The target was a bacterial Rieske 2Fe-2S domain-containing protein: MAYRRVCSMDDLWQGEMDLFEVEGRKILLLHTSKGEIRACDPRCPHQEFQLIDGDFDGETLICSAHHWEFDVASGASVNPTGDALKVFSVKIEGDDIQVNMEDLKH

The starting binder was a 90-residue minibinder: MRRVIELYERLVRLYENGEIGEEFFETVDELLEELRKEMSRRGKGKHFFRLERAVNKHVELFRQVTAPEMKRRVAKAIVMKFQYTINNLQ

In silico complex, binder last:
């Protein structure tokens, strides 16, 4: 399996996050303050709350339940330290945001 | 767009002057309303929903934090969210 198109760059402006679906699977996309696109499992690794209900300031994603903070660029849990975001590989070709389907199998 | 830019410039001036009170948040509300109209007209309603949700969460966070430096950081985040949106409309 290879990369599949999820959406265009215009579908997710800098500073935004939202849920997208690719081949029946939901993913969370985030467009960082530095202009990078990140993809991850939409469930917080801490107790699987929905990350879309949290807060994203362009660099840090805060889960709504217990306010765990994640560095979106790295996926790391930074406050407290703990399980990282389950990240998926992203590729940008032209205007297309693509995700590696091998990462979505789990 | 003229009204949106005028409101955004007012919001920036209030932030830069440290005037993060009633007028600042009234300006936030006016800016959200004008952007709702402008973005709906352009078919960008999903982007407006994301903006409104994020701004409202930061307004609530501003009310919850007590340290002046944290209040200033939250207010800056609000200004930056409008900046990103306006940049994408121009």
């Amino acid at each position: 399996m290879a990369y599949r198109r999820v959406c265009s760059m215009d579908d997710l402006w800098q500073g935004e996050m939202d849920l997208f679906e690719v081949e029946g699977r939901k993913i969370l996309l985030l467009h960082t303050s530095k202009g990078e696109i990140r993809a991850c499992d939409p469930r917080c690794p801490h107790q699987e709350f929905q990350l879309i209900d949290g807060d994203f300031d362009g660099e840090t994603l805060i889960c709504s339940a217990h306010h765990w903070e994640f560095d979106v660029a790295s996926g790391a849990s930074v406050n407290p330290t703990g399980d990282a975001l389950k990240v998926f590989s992203v590729k940008i070709e032209g205007d297309d945001i693509q995700v590696n389907m091998e990462d979505l199998k789990h | 767009m003229r009204r949106v830019i005028e409101l955004y410039e007012r919001l920036v001036r209030l932030y830069e002057n440290g005037e993060i009170g009633e007028e600042f948040f009234e300006t936030v509300d006016e800016l959200l309303e004008e952007l709702r109209k402008e973005m709906s007209r352009r078919g960008k309603g999903k982007h407006f929903f994301r903006l409104e949700r994020a701004v409202n969460k930061h307004v609530e966070l501003f009310r919850q934090v007590t340290a002046p430096e944290m209040k200033r950081r939250v207010a800056k985040a609000i200004v930056m969210k409008f900046q990103y949106t306006i940049n994408n409309l121009q």

The target's site included aromatic Trp13, acidic Asp10, Asp11, Glu16 and Asp18, and the stretch from Ile52 to Gly58. The binder faced it mainly with helices 3 and 4. All structures and effects on binding described here were computed, not measured. Each design was built on the best so far, called the parent.

## Design 1: position 88

Binder Asn88, in helix 4, lay against target Trp13. After p.Asn88Leu, the binder was predicted to hold the target more loosely than the parent did. Leucine still met the ring, and binder Arg53 gained a hydrogen bond to the target's Met17 backbone, so the contacts did not explain the loss.

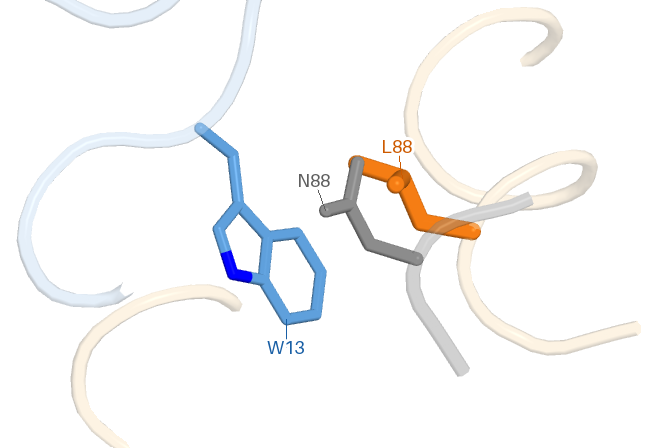
The p.Asn88Leu mutation beside target Trp13, with the old side chain gray, the new one orange and target residues blue. In every panel, a dashed line is a polar contact in that particular model; the description keeps to bonds found in a majority of the models.

## Design 2: positions 39, 44, 50 and 81

The binder received p.Met39Gln + p.Lys44Gln + p.Arg50Thr + p.Lys81Pro. Met39 and Lys44 had flanked target Trp13, Lys44 had paired with target Asp10, Arg50 with target Glu16 and Asp18, and Lys81 had hydrogen-bonded to the target's Phe56 backbone. Predicted affinity fell. Those salt bridges and that hydrogen bond disappeared, although binder Lys46 gained a bridge to Asp18. Removing positive charge opposite an acidic surface probably hurt, but no mutation could be blamed individually.

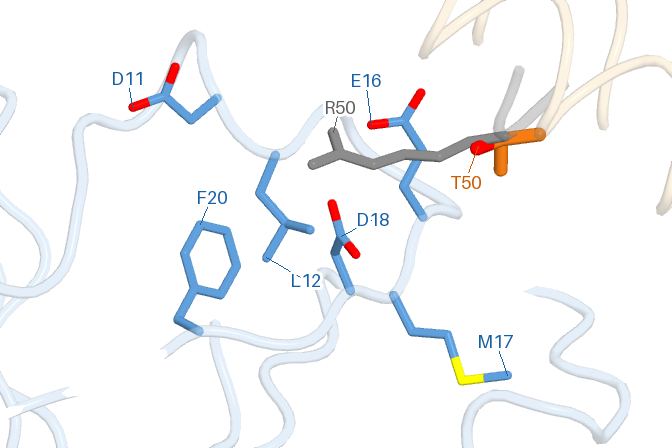
The p.Arg50Thr mutation near target Asp11, Glu16 and Asp18.

## Design 3: position 89

Binder Leu89, at the end of helix 4, touched target Trp13. Judged against the parent, p.Leu89Ala conferred essentially no change in modelled binding, and it was not retained. Alanine still reached the ring, suggesting that leucine's extra bulk added little.

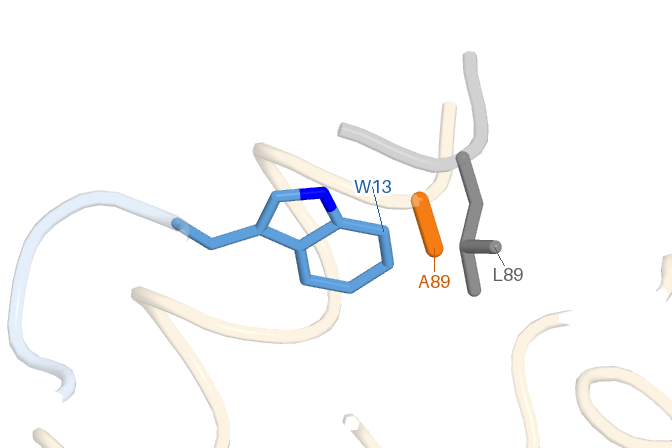
The p.Leu89Ala mutation beside target Trp13.

## Design 4: position 47

Binder His47, in helix 3, nestled among target Asp11, Trp13 and Glu16, hydrogen-bonding to Glu16 and the Asp10 backbone. Following p.His47Asp, predicted binding was greatly reduced. The binder could no longer be placed reliably on the target. A carboxylate would probably be repelled by these acidic neighbours and could not replace histidine as a hydrogen-bond donor.

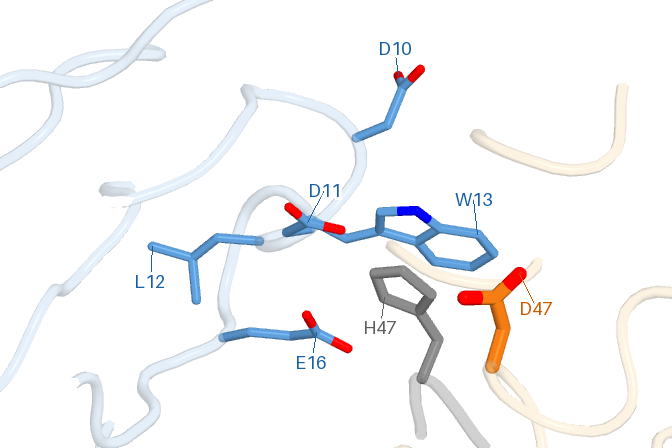
The p.His47Asp mutation with target Asp10, Asp11, Trp13 and Glu16.

## Design 5: position 84

Binder Tyr84, in helix 4, rested on target Gln14. After p.Tyr84Phe, the binder was expected to hold on about as tightly as the parent, which stayed in place. Phenylalanine contacted target Gln14 and Ser33, so the hydroxyl seemed dispensable in this background.

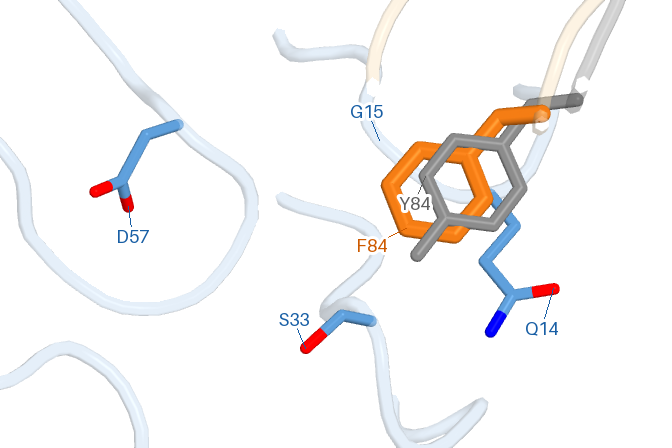
The p.Tyr84Phe mutation near target Gln14 and Ser33.

## Design 6: position 46

Binder Lys46, in helix 3, formed a salt bridge with target Asp11. With p.Lys46Arg, computed affinity held steady, and lysine was kept. Arginine paired with target Asp18 instead, apparently an even exchange.

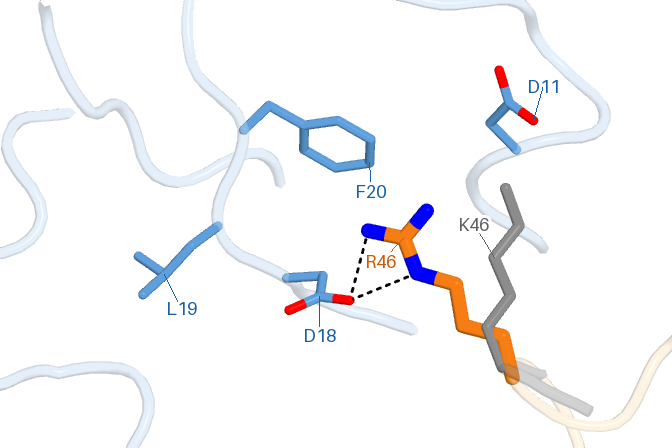
The p.Lys46Arg mutation near target Asp11 and Asp18.

## Design 7: position 88

The mutation p.Asn88Gln lengthened the binder's amide side chain beside target Trp13. It conferred improved predicted binding, and this design became the parent. Glutamine kept the ring contact, while elsewhere binder Arg73 gained a salt bridge to target Glu69. The extra methylene may have improved the fit, though the local contacts gave no clear reason.

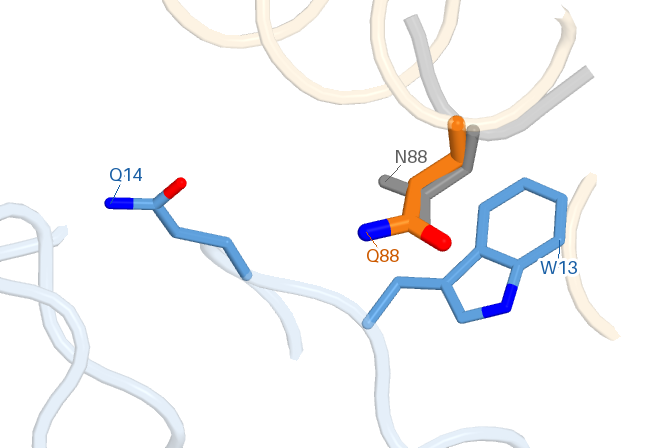
The p.Asn88Gln mutation beside target Trp13 and Gln14.

## Design 8: positions 44, 47, 73 and 84

This design combined p.Lys44Trp + p.His47Lys + p.Arg73Gln + p.Tyr84Ser. Binder Lys44 and His47 had engaged the target around Asp10 and Trp13, Arg73 had paired with target Glu69, and Tyr84 had covered target Gln14, Gly15 and Ser33. Modelled binding was sharply reduced, and no dependable arrangement of the complex emerged. Losing His47 may have contributed, as design 4 suggested, but its effect could not be separated from the others.

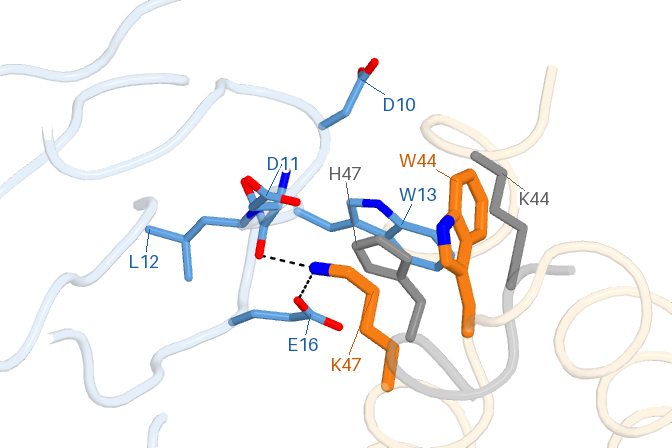
The p.His47Lys + p.Lys44Trp mutations near target Asp10, Trp13 and Glu16.

## Design 9: position 58

Binder His58, in helix 3, only grazed target Asp55, Phe56 and Asp57. After p.His58Phe, the binder was predicted to grip more tightly, and the mutation was carried forward. Phenylalanine settled against the same stretch, and binder Leu89 gained contact with target Trp13. A larger, nonpolar ring probably fitted this loop more closely.

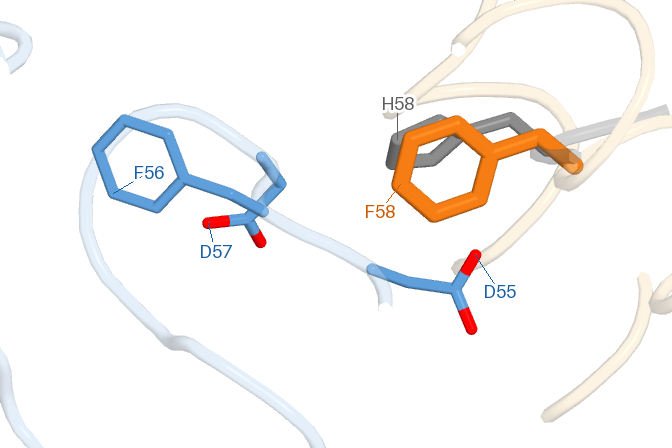
The p.His58Phe mutation with target Asp55, Phe56 and Asp57.

## Design 10: positions 77, 81, 83 and 85

Helix 4 of the binder received p.Ala77Gly + p.Lys81Gln + p.Gln83Gly + p.Thr85Val. Ala77 had brushed target Asp57, Thr85 had brushed target Trp13, and Gln83 had no lasting target contact. Lys81 had hydrogen-bonded to the target backbone at Gly15 and Phe56.

Predicted affinity rose, and all four mutations entered the parent. Contacts at these positions were essentially unchanged, with Gln81 keeping the backbone bonds. However, binder Arg53 gained a salt bridge to target Asp18, a hydrogen bond to the Met17 backbone and contact with Ile52. The binder may have seated differently, but no single mutation could be credited.

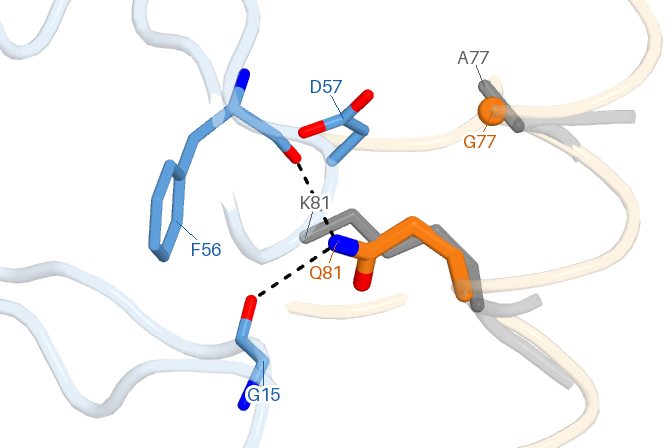
The p.Lys81Gln + p.Ala77Gly mutations near target Gly15, Phe56 and Asp57.

## Design 11: position 73

Binder Arg73, in helix 4, paired with target Glu69. Relative to the parent, p.Arg73Trp conferred diminished binding in the model. Tryptophan lay against target Asp57, Thr60 and Ile62, while binder Met80 and Tyr84 lost contact with Asp57. The new packing apparently did not repay the lost salt bridge and neighbouring contacts.

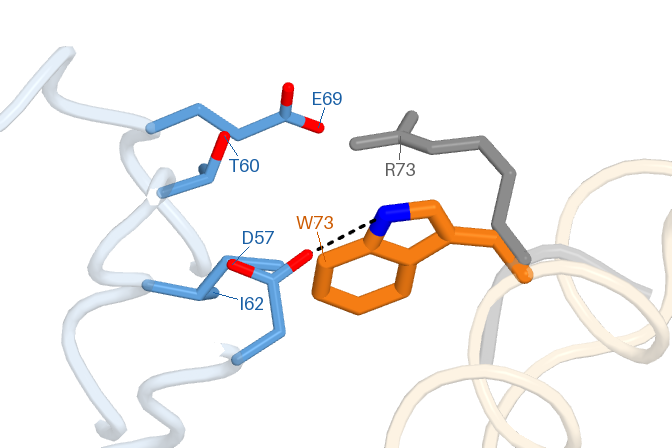
The p.Arg73Trp mutation with target Asp57, Thr60, Ile62 and Glu69.

## Design 12: position 58

Binder Phe58 covered target Asp55 through Asp57 and made a backbone hydrogen bond with Asp55. Following p.Phe58Arg, predicted binding was greatly reduced. Arginine formed a salt bridge with Asp55 and bonded to the Phe56 backbone, but the ring's packing was gone, and binder Arg53 lost its links to target Met17 and Asp18. Even between aspartates, nonpolar fit seemed to matter more than complementary charge.

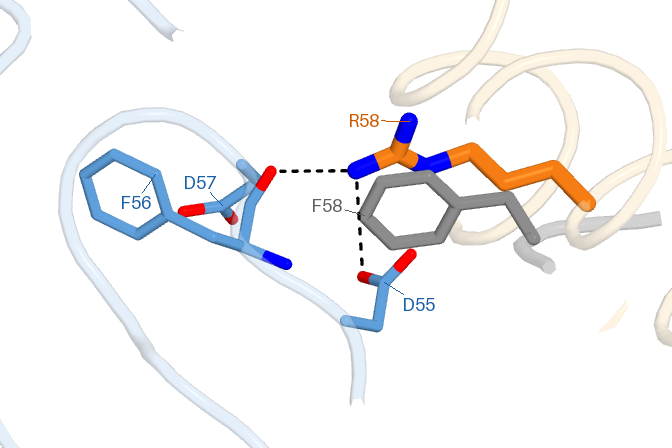
The p.Phe58Arg mutation with target Asp55, Phe56 and Asp57.

## Design 13: position 58

The mutation p.Phe58Tyr added a hydroxyl to the binder ring lying on target Asp55 through Asp57. The binder was then predicted to hold on far more loosely than the parent. Tyrosine kept the packing and hydrogen-bonded to the target's Phe56 and Asp57 backbone, but the backbone bond with Asp55 vanished, as did binder Leu61's contact with that residue. Accommodating the hydroxyl may have shifted the helix.

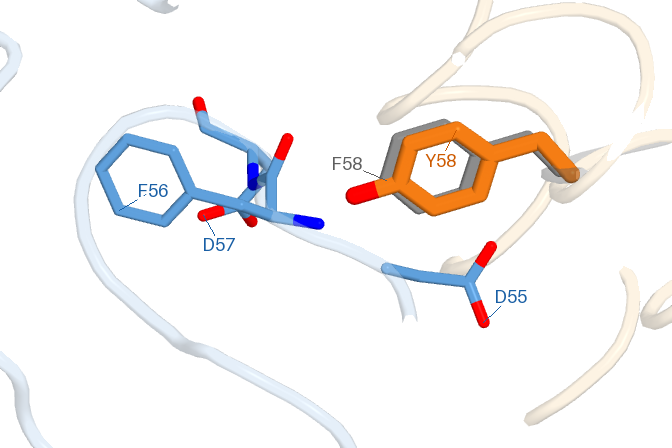
The p.Phe58Tyr mutation with target Asp55, Phe56 and Asp57.

## Design 14: position 73

The binder was modified through p.Arg73Val, replacing the partner of target Glu69. Its computed affinity fell. Valine made no persistent target contact. Together with design 11, this suggested that the salt bridge was useful.

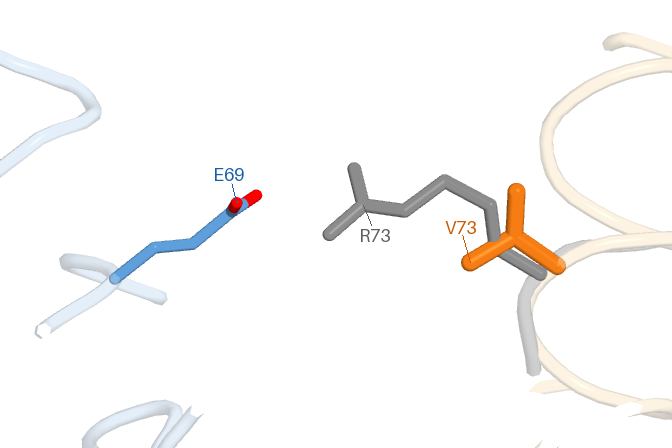
The p.Arg73Val mutation with target Glu69.

## Design 15: position 88

Binder Gln88 rested against target Trp13. Compared with the parent, p.Gln88Ile conferred no appreciable change in predicted binding, and glutamine stayed. Isoleucine also met the ring. Polarity alone therefore could not explain this position, since leucine had fared worse than asparagine in an earlier parent.

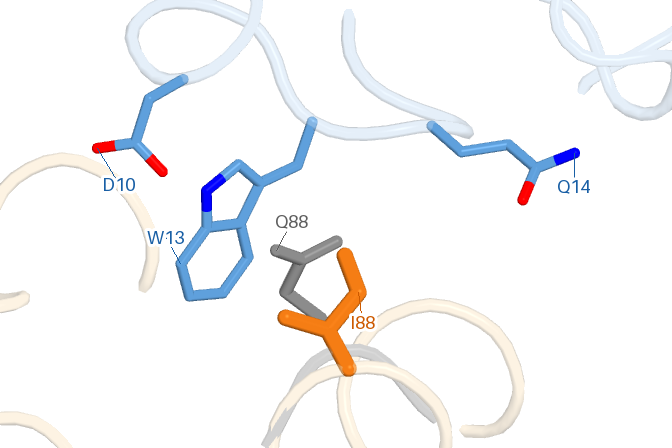
The p.Gln88Ile mutation near target Trp13 and Gln14.

## Design 16: position 57

Binder Lys57, in helix 3, leaned on target Asp53 and hydrogen-bonded to its backbone. Following p.Lys57Met, modelled binding was essentially unaltered, and lysine was retained. Methionine preserved the packing without the hydrogen bond, suggesting that the amino group contributed little.

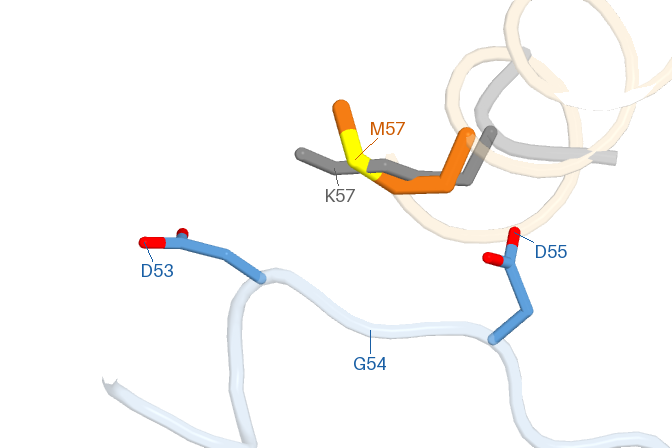
The p.Lys57Met mutation near target Asp53, Gly54 and Asp55.

## The final binder

Design 10 was the best overall, carrying p.His58Phe + p.Ala77Gly + p.Lys81Gln + p.Gln83Gly + p.Thr85Val + p.Asn88Gln. Its interface was modelled with confidence, and its predicted binding far exceeded that of the starting binder.

Its sequence was: MRRVIELYERLVRLYENGEIGEEFFETVDELLEELRKEMSRRGKGKHFFRLERAVNKFVELFRQVTAPEMKRRVAKGIVMQFGYVINQLQ

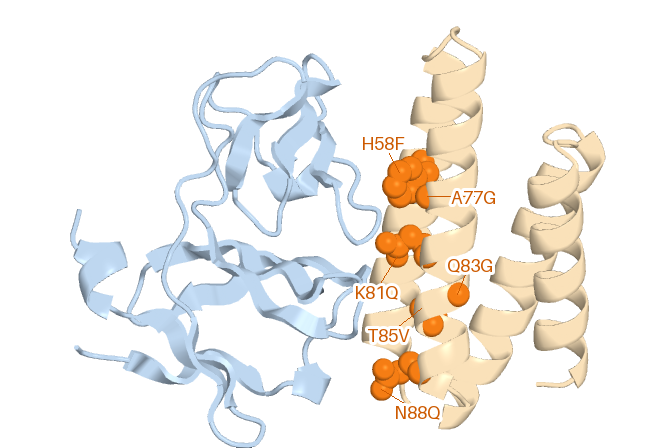
The final complex, with the target pale blue, the binder pale orange and side chains differing from the start as orange spheres.

## What the target wanted

The predictions favored a binder with His47 donating hydrogen bonds beside target Trp13 and Glu16, and Phe58 presenting a nonpolar ring to target Asp55 through Asp57. They favored arginine at binder position 73, opposite target Glu69. Binder Lys44, Lys46, Arg50 and Arg53 supplied positive charge to the acidic patch from target Asp10 to Asp18, although their individual worth was not established.

Glutamine or isoleucine suited binder position 88 against target Trp13, and Gln81 served as a donor to the target backbone. Binder position 46 tolerated arginine, 57 methionine, 84 phenylalanine and 89 alanine. The predictions argued against aspartate at 47, arginine or tyrosine at 58, tryptophan or valine at 73, leucine at 88, and stripping several charged contacts at once.